Mutating a nanobody against a Silvanigrellales STAS domain protein

The site on this STAS domain-containing protein from Silvanigrellales posed a mixed chemical problem. Its helices and loops put hydrophobic side chains right beside charged and polar ones, and a binder covering such a surface has to compensate any polar group that it strips of water.

Target sequence: MEVVVNNTTIEFSGLLNEESSIEVIRKGLEQAFANSKDKVIRLDFSKVKRANSCGILAWYKILDGFKDGKCIYVNVPRWLVEQFNISDFLSDKTLVESIQANFYCPSNDTHETLLLTLGKEIPILDNYDDFSLVLKNKDGLDLEIDFEPNEYFYFIASNSKRFKGEAA

Starting nanobody: EVQLVESGGGLVQPGGSLTLSCAASGSTISTDSPAWYRQAPGKKRELVAGIDFLLNTRYADSVKGRFTISRDNAKNSVYLQMNSLRAEDTAVYYCAVLSNDGDQRIHWGQGTLVTVSS

Predicted complex (target, then binder):
């Protein structure tokens, strides 16, 4: 596990497991919060290829130790979205700004991952029964969603009032 | 390929009990994160109970004290014991599993209907 602090954004890379240094992660969080006047930092796990239960527990415990700050997940990779959807992983002090999502180009049978932002490409709703999104790749070809919105955005729907800034 | 097969749903009187079962194949319950969700007519799907990757159990507030999630690693199965059932528990119940060692995606069963007579 490598940690890079870029002002108030912490970028994680490698593996999140039992070999990950708790102190490297904690020092990274301390540095990012020290750089932040409003005690808001961004967490970027997009380069973390894999995590196991030991690493995720260590992260959860470290994050719980930072009581006077707010964290915003950005560039959330698919594996972490799935954790948000099935586990009570998001605390009331964390928000999500953007997530990675898979798209399919039927014209040439290719796949790609795009970044979607809550409140932009993804409206913050209580359900996604009627959600549709078609984007263009760099060649102008249609990209269709390659995920089920009610499943992939479950954590958004279940936390919609909090993500909108409304009282629960 | 991951397959989840729910069973144990049916019609039950208020105050009654049911046990739901979910048999998994292509997935390893001992290292994965199993959960039960439900969806009542006209309502959004909600988490009922789960066992997270830390082996902690959690429950929706509406079912605490009445429902118990458990697993049997030898049978690669997860269970939901539902006691003191109420009309409000009427829903289609879905087994879900996050495949931590596989594709790291959530897989869903087809669901089993639980009806509590009103």
């Amino acid at each position: 596990m490598e940690v890079v602090v870029n002002n108030t954004t912490i970028e994680f890379s490698g593996l999140l497991n039992e070999e990950s240094s708790i102190e490297v992660i904690r020092k990274g969080l301390e540095q990012a919060f020290a750089n932040s006047k409003d005690k808001v930092i961004r967490l970027d796990f997009s380069k973390v290829k894999r995590a196991n239960s030991c690493g995720i527990l260590a992260w959860y415990k470290i994050l719980d130790g930072f009581k006077d700050g707010k964290c915003i997940y950005v560039n959330v990779p698919r594996w972490l979205v799935e954790q948000f959807n099935i586990s009570d992983f998001l605390s009331d002090k964390t928000l999500v700004e953007s997530i990675q999502a898979n798209f399919y180009c039927p014209s040439n049978d290719t796949h790609e991952t795009l970044l979607l932002t809550l409140g932009k490409e993804i409206p913050i709703l209580d359900n996604y029964d009627d959600f549709s999104l078609v984007l263009k790749n760099k060649d102008g070809l249609d990209l269709e969603i390659d995920f089920e919105p009610n499943e992939y955005f479950y954590f958004i729907a279940s936390n919609s009032k909090r993500f909108k800034g409304e009282a629960a | 390929e991951v397959q989840l097969v729910e069973s144990g749903g049916g019609l039950v009187q208020p105050g009654g009990s049911l046990t739901l079962s979910c048999a998994a194949s292509g997935s390893t319950i001992s290292t994965d994160s199993p959960a039960w969700y439900r969806q009542a007519p006209g309502k959004k799907r909600e988490l009922v109970a789960g066992i997270d990757f830390l082996l902690n159990t959690r429950y929706a507030d509406s079912v605490k004290g009445r429902f118990t999630i458990s697993r049997d690693n030898a049978k690669n199965s997860v269970y939901l014991q539902m006691n003191s059932l109420r009309a409000e528990d009427t829903a289609v119940y879905y087994c879900a599993v996050l495949s931590n060692d596989g594709d790291q995606r959530i897989h869903w069963g087809q669901g089993t209907l639980v009806t509590v007579s009103s």

All structures and binding effects here were computed, not measured. Numbering runs sequentially along each chain, without an antibody scheme. Each step mutated the template, meaning the best design up to that point. The first template was the starting nanobody, which could not be placed on the target with confidence.

1. With D52N in CDR2, the complex was predicted to be tighter than with the starting nanobody. A defined pose appeared, in which binder N52 rested against target S87 and F89. Target D88 lies between those two, so replacing a carboxylate with a neutral amide may have relieved charge repulsion. This variant became the template.

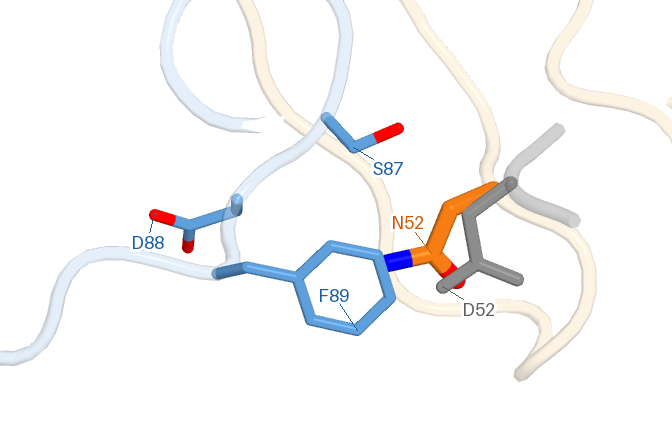
D52N beside target S87, D88 and F89, with the old side chain gray, the new one orange and target residues blue, as in all close-ups. These views use one predicted model apiece and draw its polar contacts as dashes; the text follows the consensus of the predictions, so the two can differ.

2. Bearing N100Y and Q104I in CDR3, the binder was predicted to bind far less strongly, and its placement became uncertain. In the template, N100 had touched target S53 and hydrogen-bonded to Q83. Binder Q104 had lain against target R50, A51 and W79, bonding to the A51 backbone and, through its own backbone, to R78. Losing both amides plausibly cost polar contacts, though neither mutation was tested alone. Both were dropped.

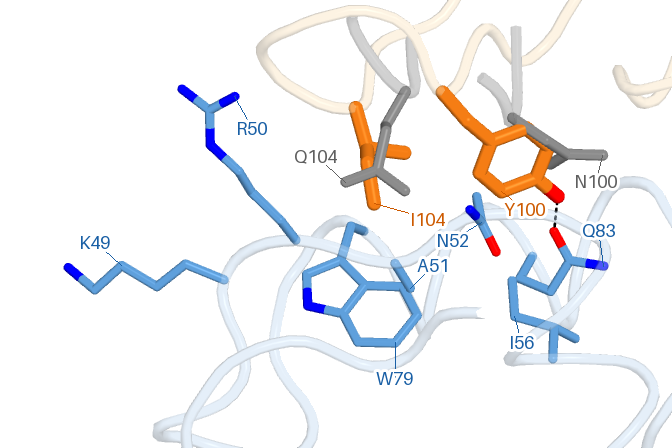
Q104I and N100Y among target residues including R50, A51, W79 and Q83.

3. Computed scoring placed G50V in CDR2 plus D103Q in CDR3 far below the template, with no reliable pose. Binder G50 had only grazed target I86, as D103 had target R50 and R78. Valine may not have fitted where glycine did, or the negative charge near two arginines may have mattered. The pair was discarded.

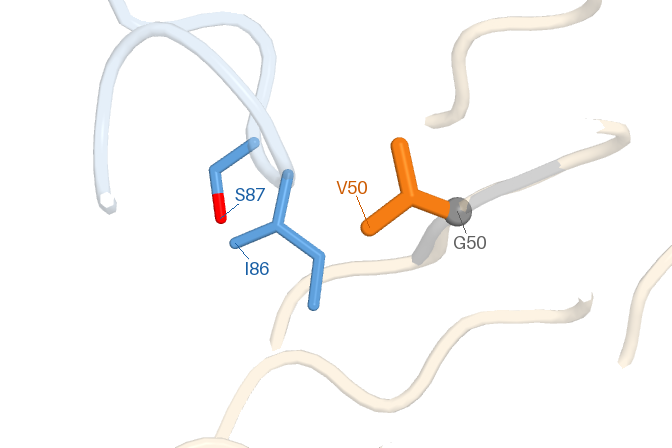
G50V laid onto the earlier pose, with target I86 and S87.

4. The modelled complex with R58K in CDR2 and D103E was much looser than the template's, and lacked a trustworthy pose. Binder R58 had hydrogen-bonded to the backbone of target F84, N85 and S87 while leaning on S87, D88 and Y154. Lysine probably could not reproduce the guanidinium's spread of donors, although D103E may have shared the blame. Neither was kept.

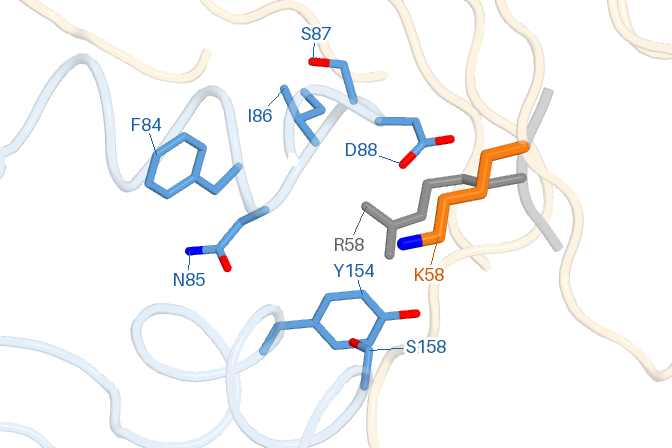
R58K with target F84 through D88, Y154 and S158.

5. With D32L in CDR1 and I106F in CDR3, predicted binding was far weaker, and no dependable pose emerged. Binder D32 had made no lasting target contact, whereas I106 had sat against target E82. A phenyl ring could have crowded that spot, but an effect of D32L on loop shape was also possible. The template stayed.

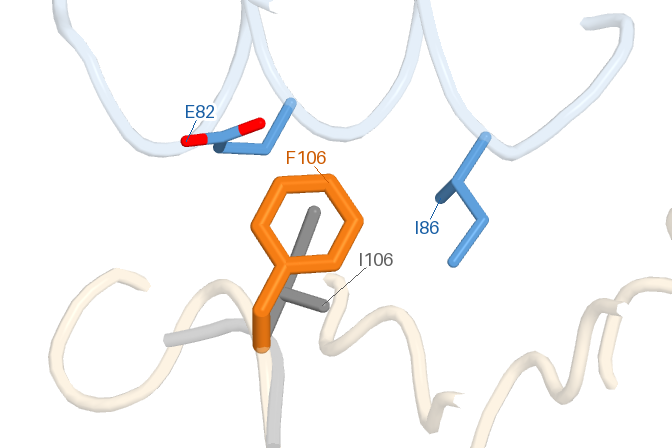
I106F laid onto the earlier pose, with target E82 and I86.

6. The prediction put P34L in CDR1 about level with the template. Proline had no consistent contact with the target, and leucine only brushed target I86, apparently too little to matter. The mutation was not carried forward.

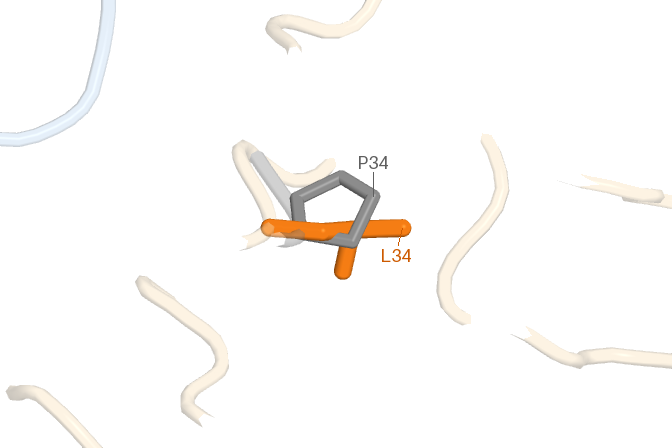
P34L, with no target residue close enough to draw.

7. N56L in CDR2 gave a complex predicted to be tighter than the template's. Asparagine had found no steady partner, but leucine settled against target Y60 and F89, and covering those aromatic rings likely supplied the gain. Elsewhere, binder S33 now met target I86, and binder T57 formed a backbone-to-backbone hydrogen bond with target D88, while N52 gave up its contact with target F89. N56L joined the template.

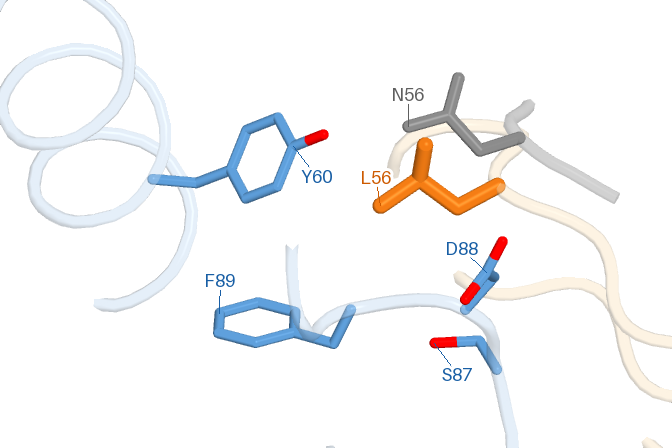
N56L with target Y60, S87, D88 and F89.

8. Carrying S33N in CDR1, the binder was expected to bind less strongly. Asparagine kept serine's contact with target I86 and added a hydrogen bond to Q83, but the backbone bond between binder T57 and target D88 disappeared. The larger side chain may have bought one bond at the expense of a better one, so S33 stayed.

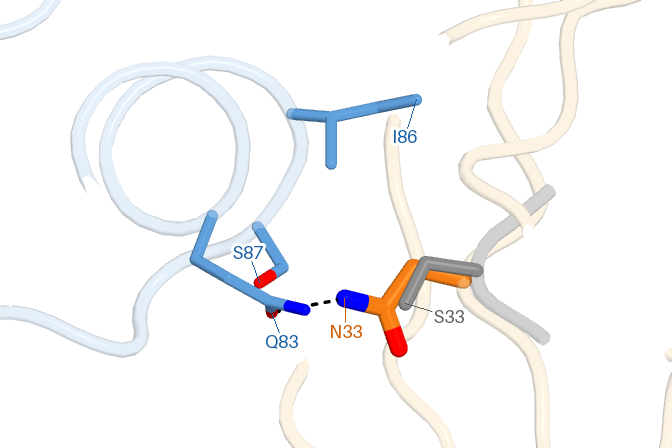
S33N with target Q83, I86 and S87.

9. I106P scored far below the template in the prediction. Isoleucine had contacted target E82, whereas the proline variant could not be positioned reliably. Proline removes a backbone NH and restricts the chain, so it may have distorted CDR3. It was rejected.

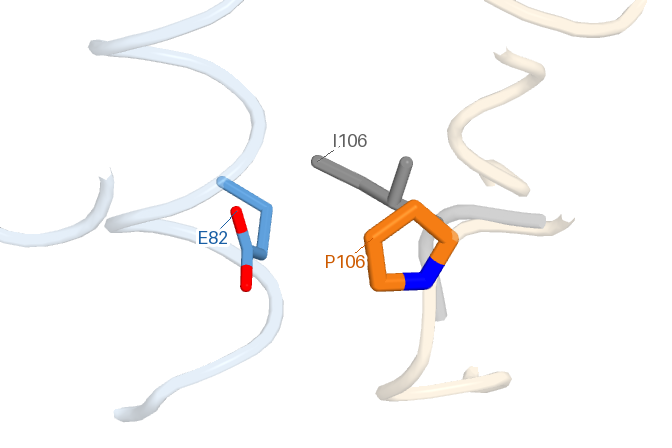
I106P laid onto the earlier pose, with target E82.

10. The complex with I106Y was computed to be much looser than the template's. Locally, tyrosine looked attractive, keeping the contact with target E82, hydrogen-bonding to it and reaching I86. However, binder L98 lost touch with target Q83, and binder D101 lost its hydrogen bonds to the side chain and backbone of target S53. Accommodating the ring probably disturbed the rest of CDR3. The template was unchanged.

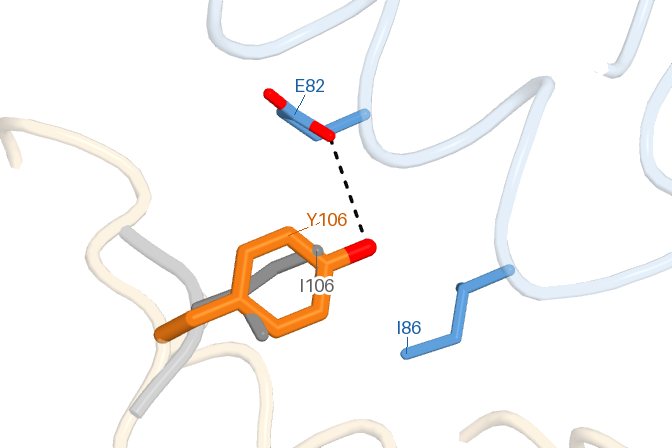
I106Y with target E82 and I86.

11. Bearing Q104N and I106L, the binder was predicted to bind more strongly. The shorter N104 retained the hydrogen bond to the target A51 backbone and the contact with W79, but no longer packed against A51 or bonded to R78. Binder L106 merely skimmed target E82 and I86, where isoleucine had pressed on E82. These contacts did not explain the gain, and neither mutation could be credited alone. Both entered the template.

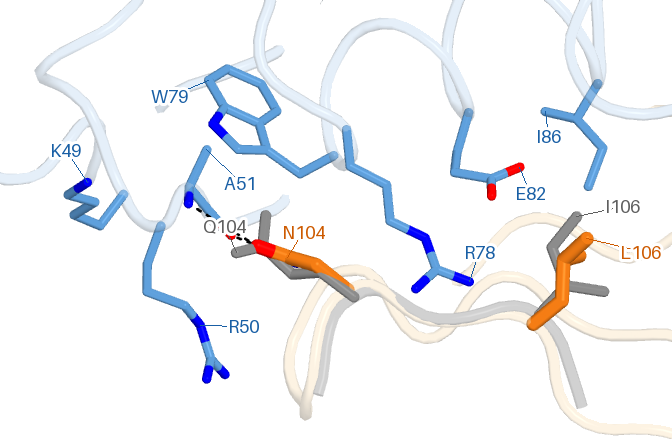
Q104N and I106L among target residues including A51, R78, W79, E82 and I86.

12. Computed scoring placed R58E far below the template. Besides its bonds to the target backbone, binder R58 by now had a salt bridge with target D88 and a hydrogen bond to S158. Glutamate lost these and put a negative charge near D88, probably repelling it. The pose shifted, bringing binder W108 onto target E151 and breaking three binder-to-target links: the K44–E148 salt bridge, the N52–S87 hydrogen bond and the F53–S53 contact. R58 was retained.

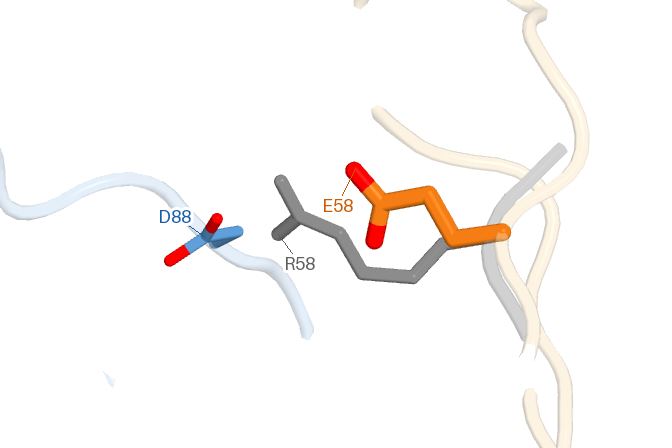
R58E with target D88, the old binder laid onto the new pose.

13. With D103E and the reversion N104Q, the modelled complex was much looser than the template's. Glutamine kept the same contacts with target A51 and W79, while E103 lost aspartate's faint touch on target R50. Nearby, hydrogen bonds from binder D101 to target S53 and from the binder G102 backbone to target R50 vanished. One or both longer side chains may have unsettled the loop, and neither was adopted.

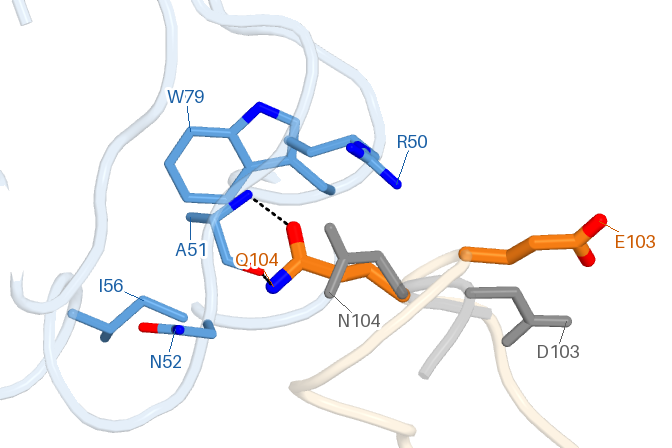
N104Q and D103E with target R50, A51, N52, I56 and W79.

14. With N52S, the binder's predicted strength was essentially unchanged. Asparagine had packed against target S87 and hydrogen-bonded to it, while serine hardly reached it. Binder L54 picked up a contact with target F89, so either that compensated or the S87 bond was worth little. The template kept N52.

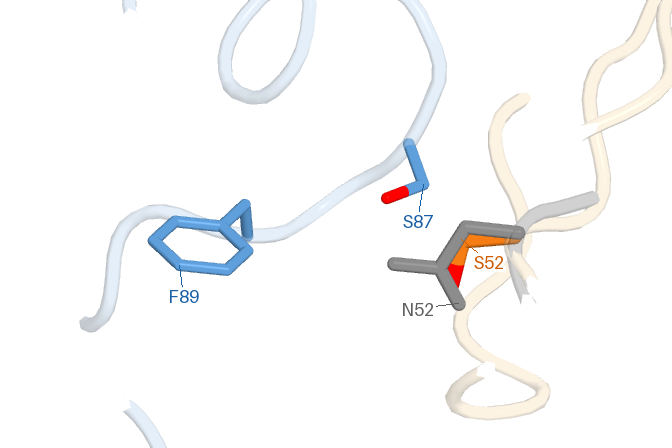
N52S with target S87 and F89.

15. The prediction ranked A35W in CDR1 far below the template, leaving no credible pose. Alanine's methyl group had already been sitting against target I86, so there was presumably no room for an indole ring. Alanine stayed.

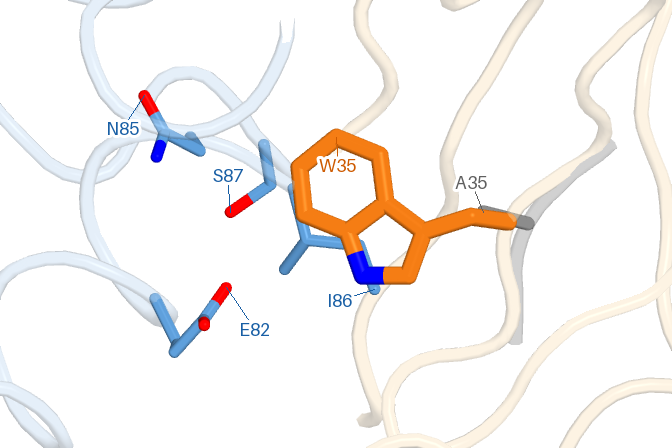
A35W laid onto the earlier pose, with target E82, N85, I86 and S87.

16. R58I made the predicted complex looser than the template's. Isoleucine still lay against target S87 and Y154 but could supply neither arginine's hydrogen bonds nor its salt bridge. Binder T57 also lost its backbone bond to target D88, although N100 gained a contact with target I56. The penalty was milder than for R58E, plausibly because some packing survived without charge repulsion. The mutation was dropped.

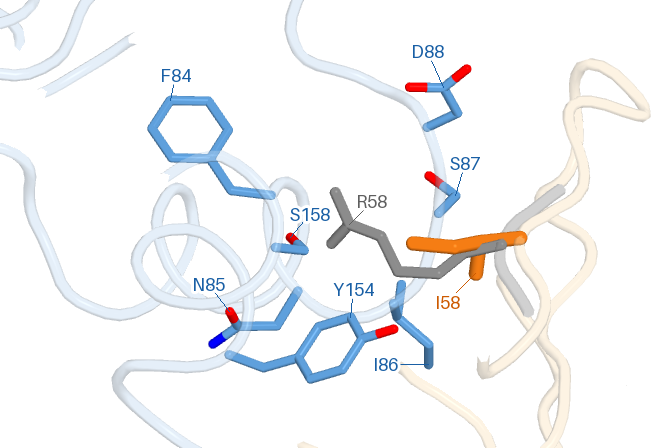
R58I with target F84 through D88, Y154 and S158.

17. Bearing N52V, the binder was expected to bind far less strongly, and its pose became unreliable. Valine could not replace asparagine's hydrogen bond to target S87, but serine had lost that bond harmlessly. The likelier problem was a branched, nonpolar side chain against a polar part of the loop. N52 remained.

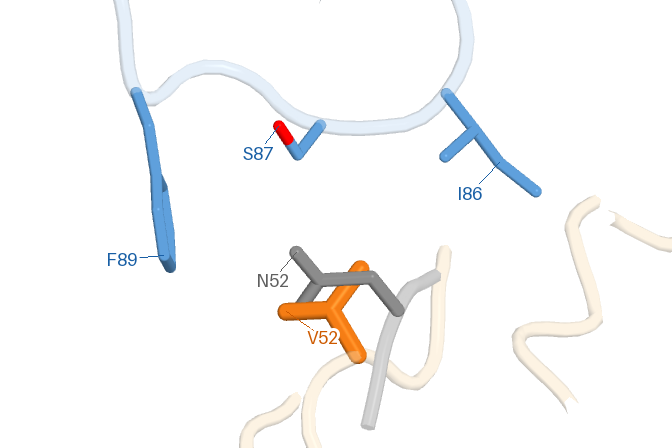
N52V with target I86, S87 and F89.

18. Computed scoring put G50E far below the template, with no convincing placement. Glycine had been just within reach of target I86, so glutamate likely forced bulk and charge against a hydrophobic side chain. This suggested that crowding could also have contributed in step 3. G50 was kept.

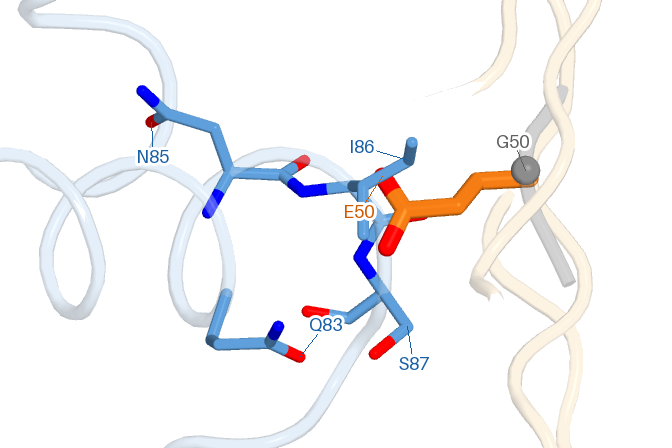
G50E laid onto the earlier pose, with target Q83, N85, I86 and S87.

The best design overall came from step 11 and carried D52N, N56L, Q104N and I106L. Its predicted binding was far better than the starting nanobody's, although the modelled interface was only moderately confident.

Final sequence: EVQLVESGGGLVQPGGSLTLSCAASGSTISTDSPAWYRQAPGKKRELVAGINFLLLTRYADSVKGRFTISRDNAKNSVYLQMNSLRAEDTAVYYCAVLSNDGDNRLHWGQGTLVTVSS

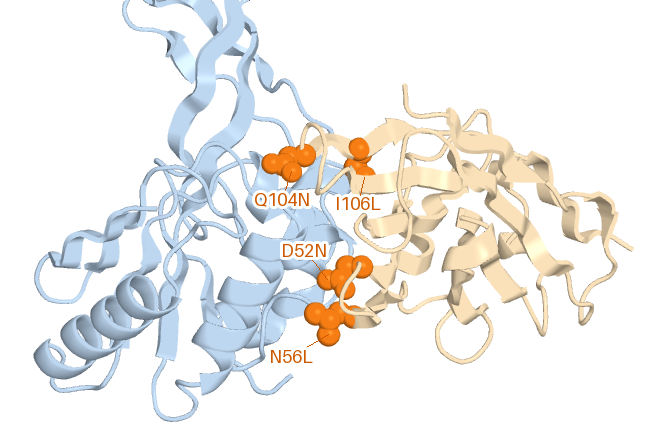
The whole final complex, with the target pale blue, the binder pale orange and side chains that differ from the start as orange spheres.

Taken together, the predictions favored a CDR2 that matched both the polar and the hydrophobic parts of this site. Arginine was preferred at binder position 58, where it bonded to the backbone of target F84, N85 and S87 and paired with D88. Position 52 suited a small, neutral, polar residue, either asparagine or serine. Leucine at 56 covered target Y60 and F89, extending the hydrophobic contacts of binder F53 and L54.

In CDR3, the favored design used N100, D101, G102 and N104 to hydrogen-bond with target Q83, S53, R50 and A51, respectively, and N104 with L106 was supported only as a pair. Framework K44 and R45 formed salt bridges with target E148 and E151, though neither was varied.

Around target I86, the predictions favored keeping binder S33, A35 and G50 small. They argued against aspartate or valine at 52, against replacing R58, especially with an acid, and against proline or tyrosine at 106. Every variant that changed D103 also fared badly, although each carried a second mutation. A new hydrogen bond was no reason to keep a mutation when existing ones broke elsewhere.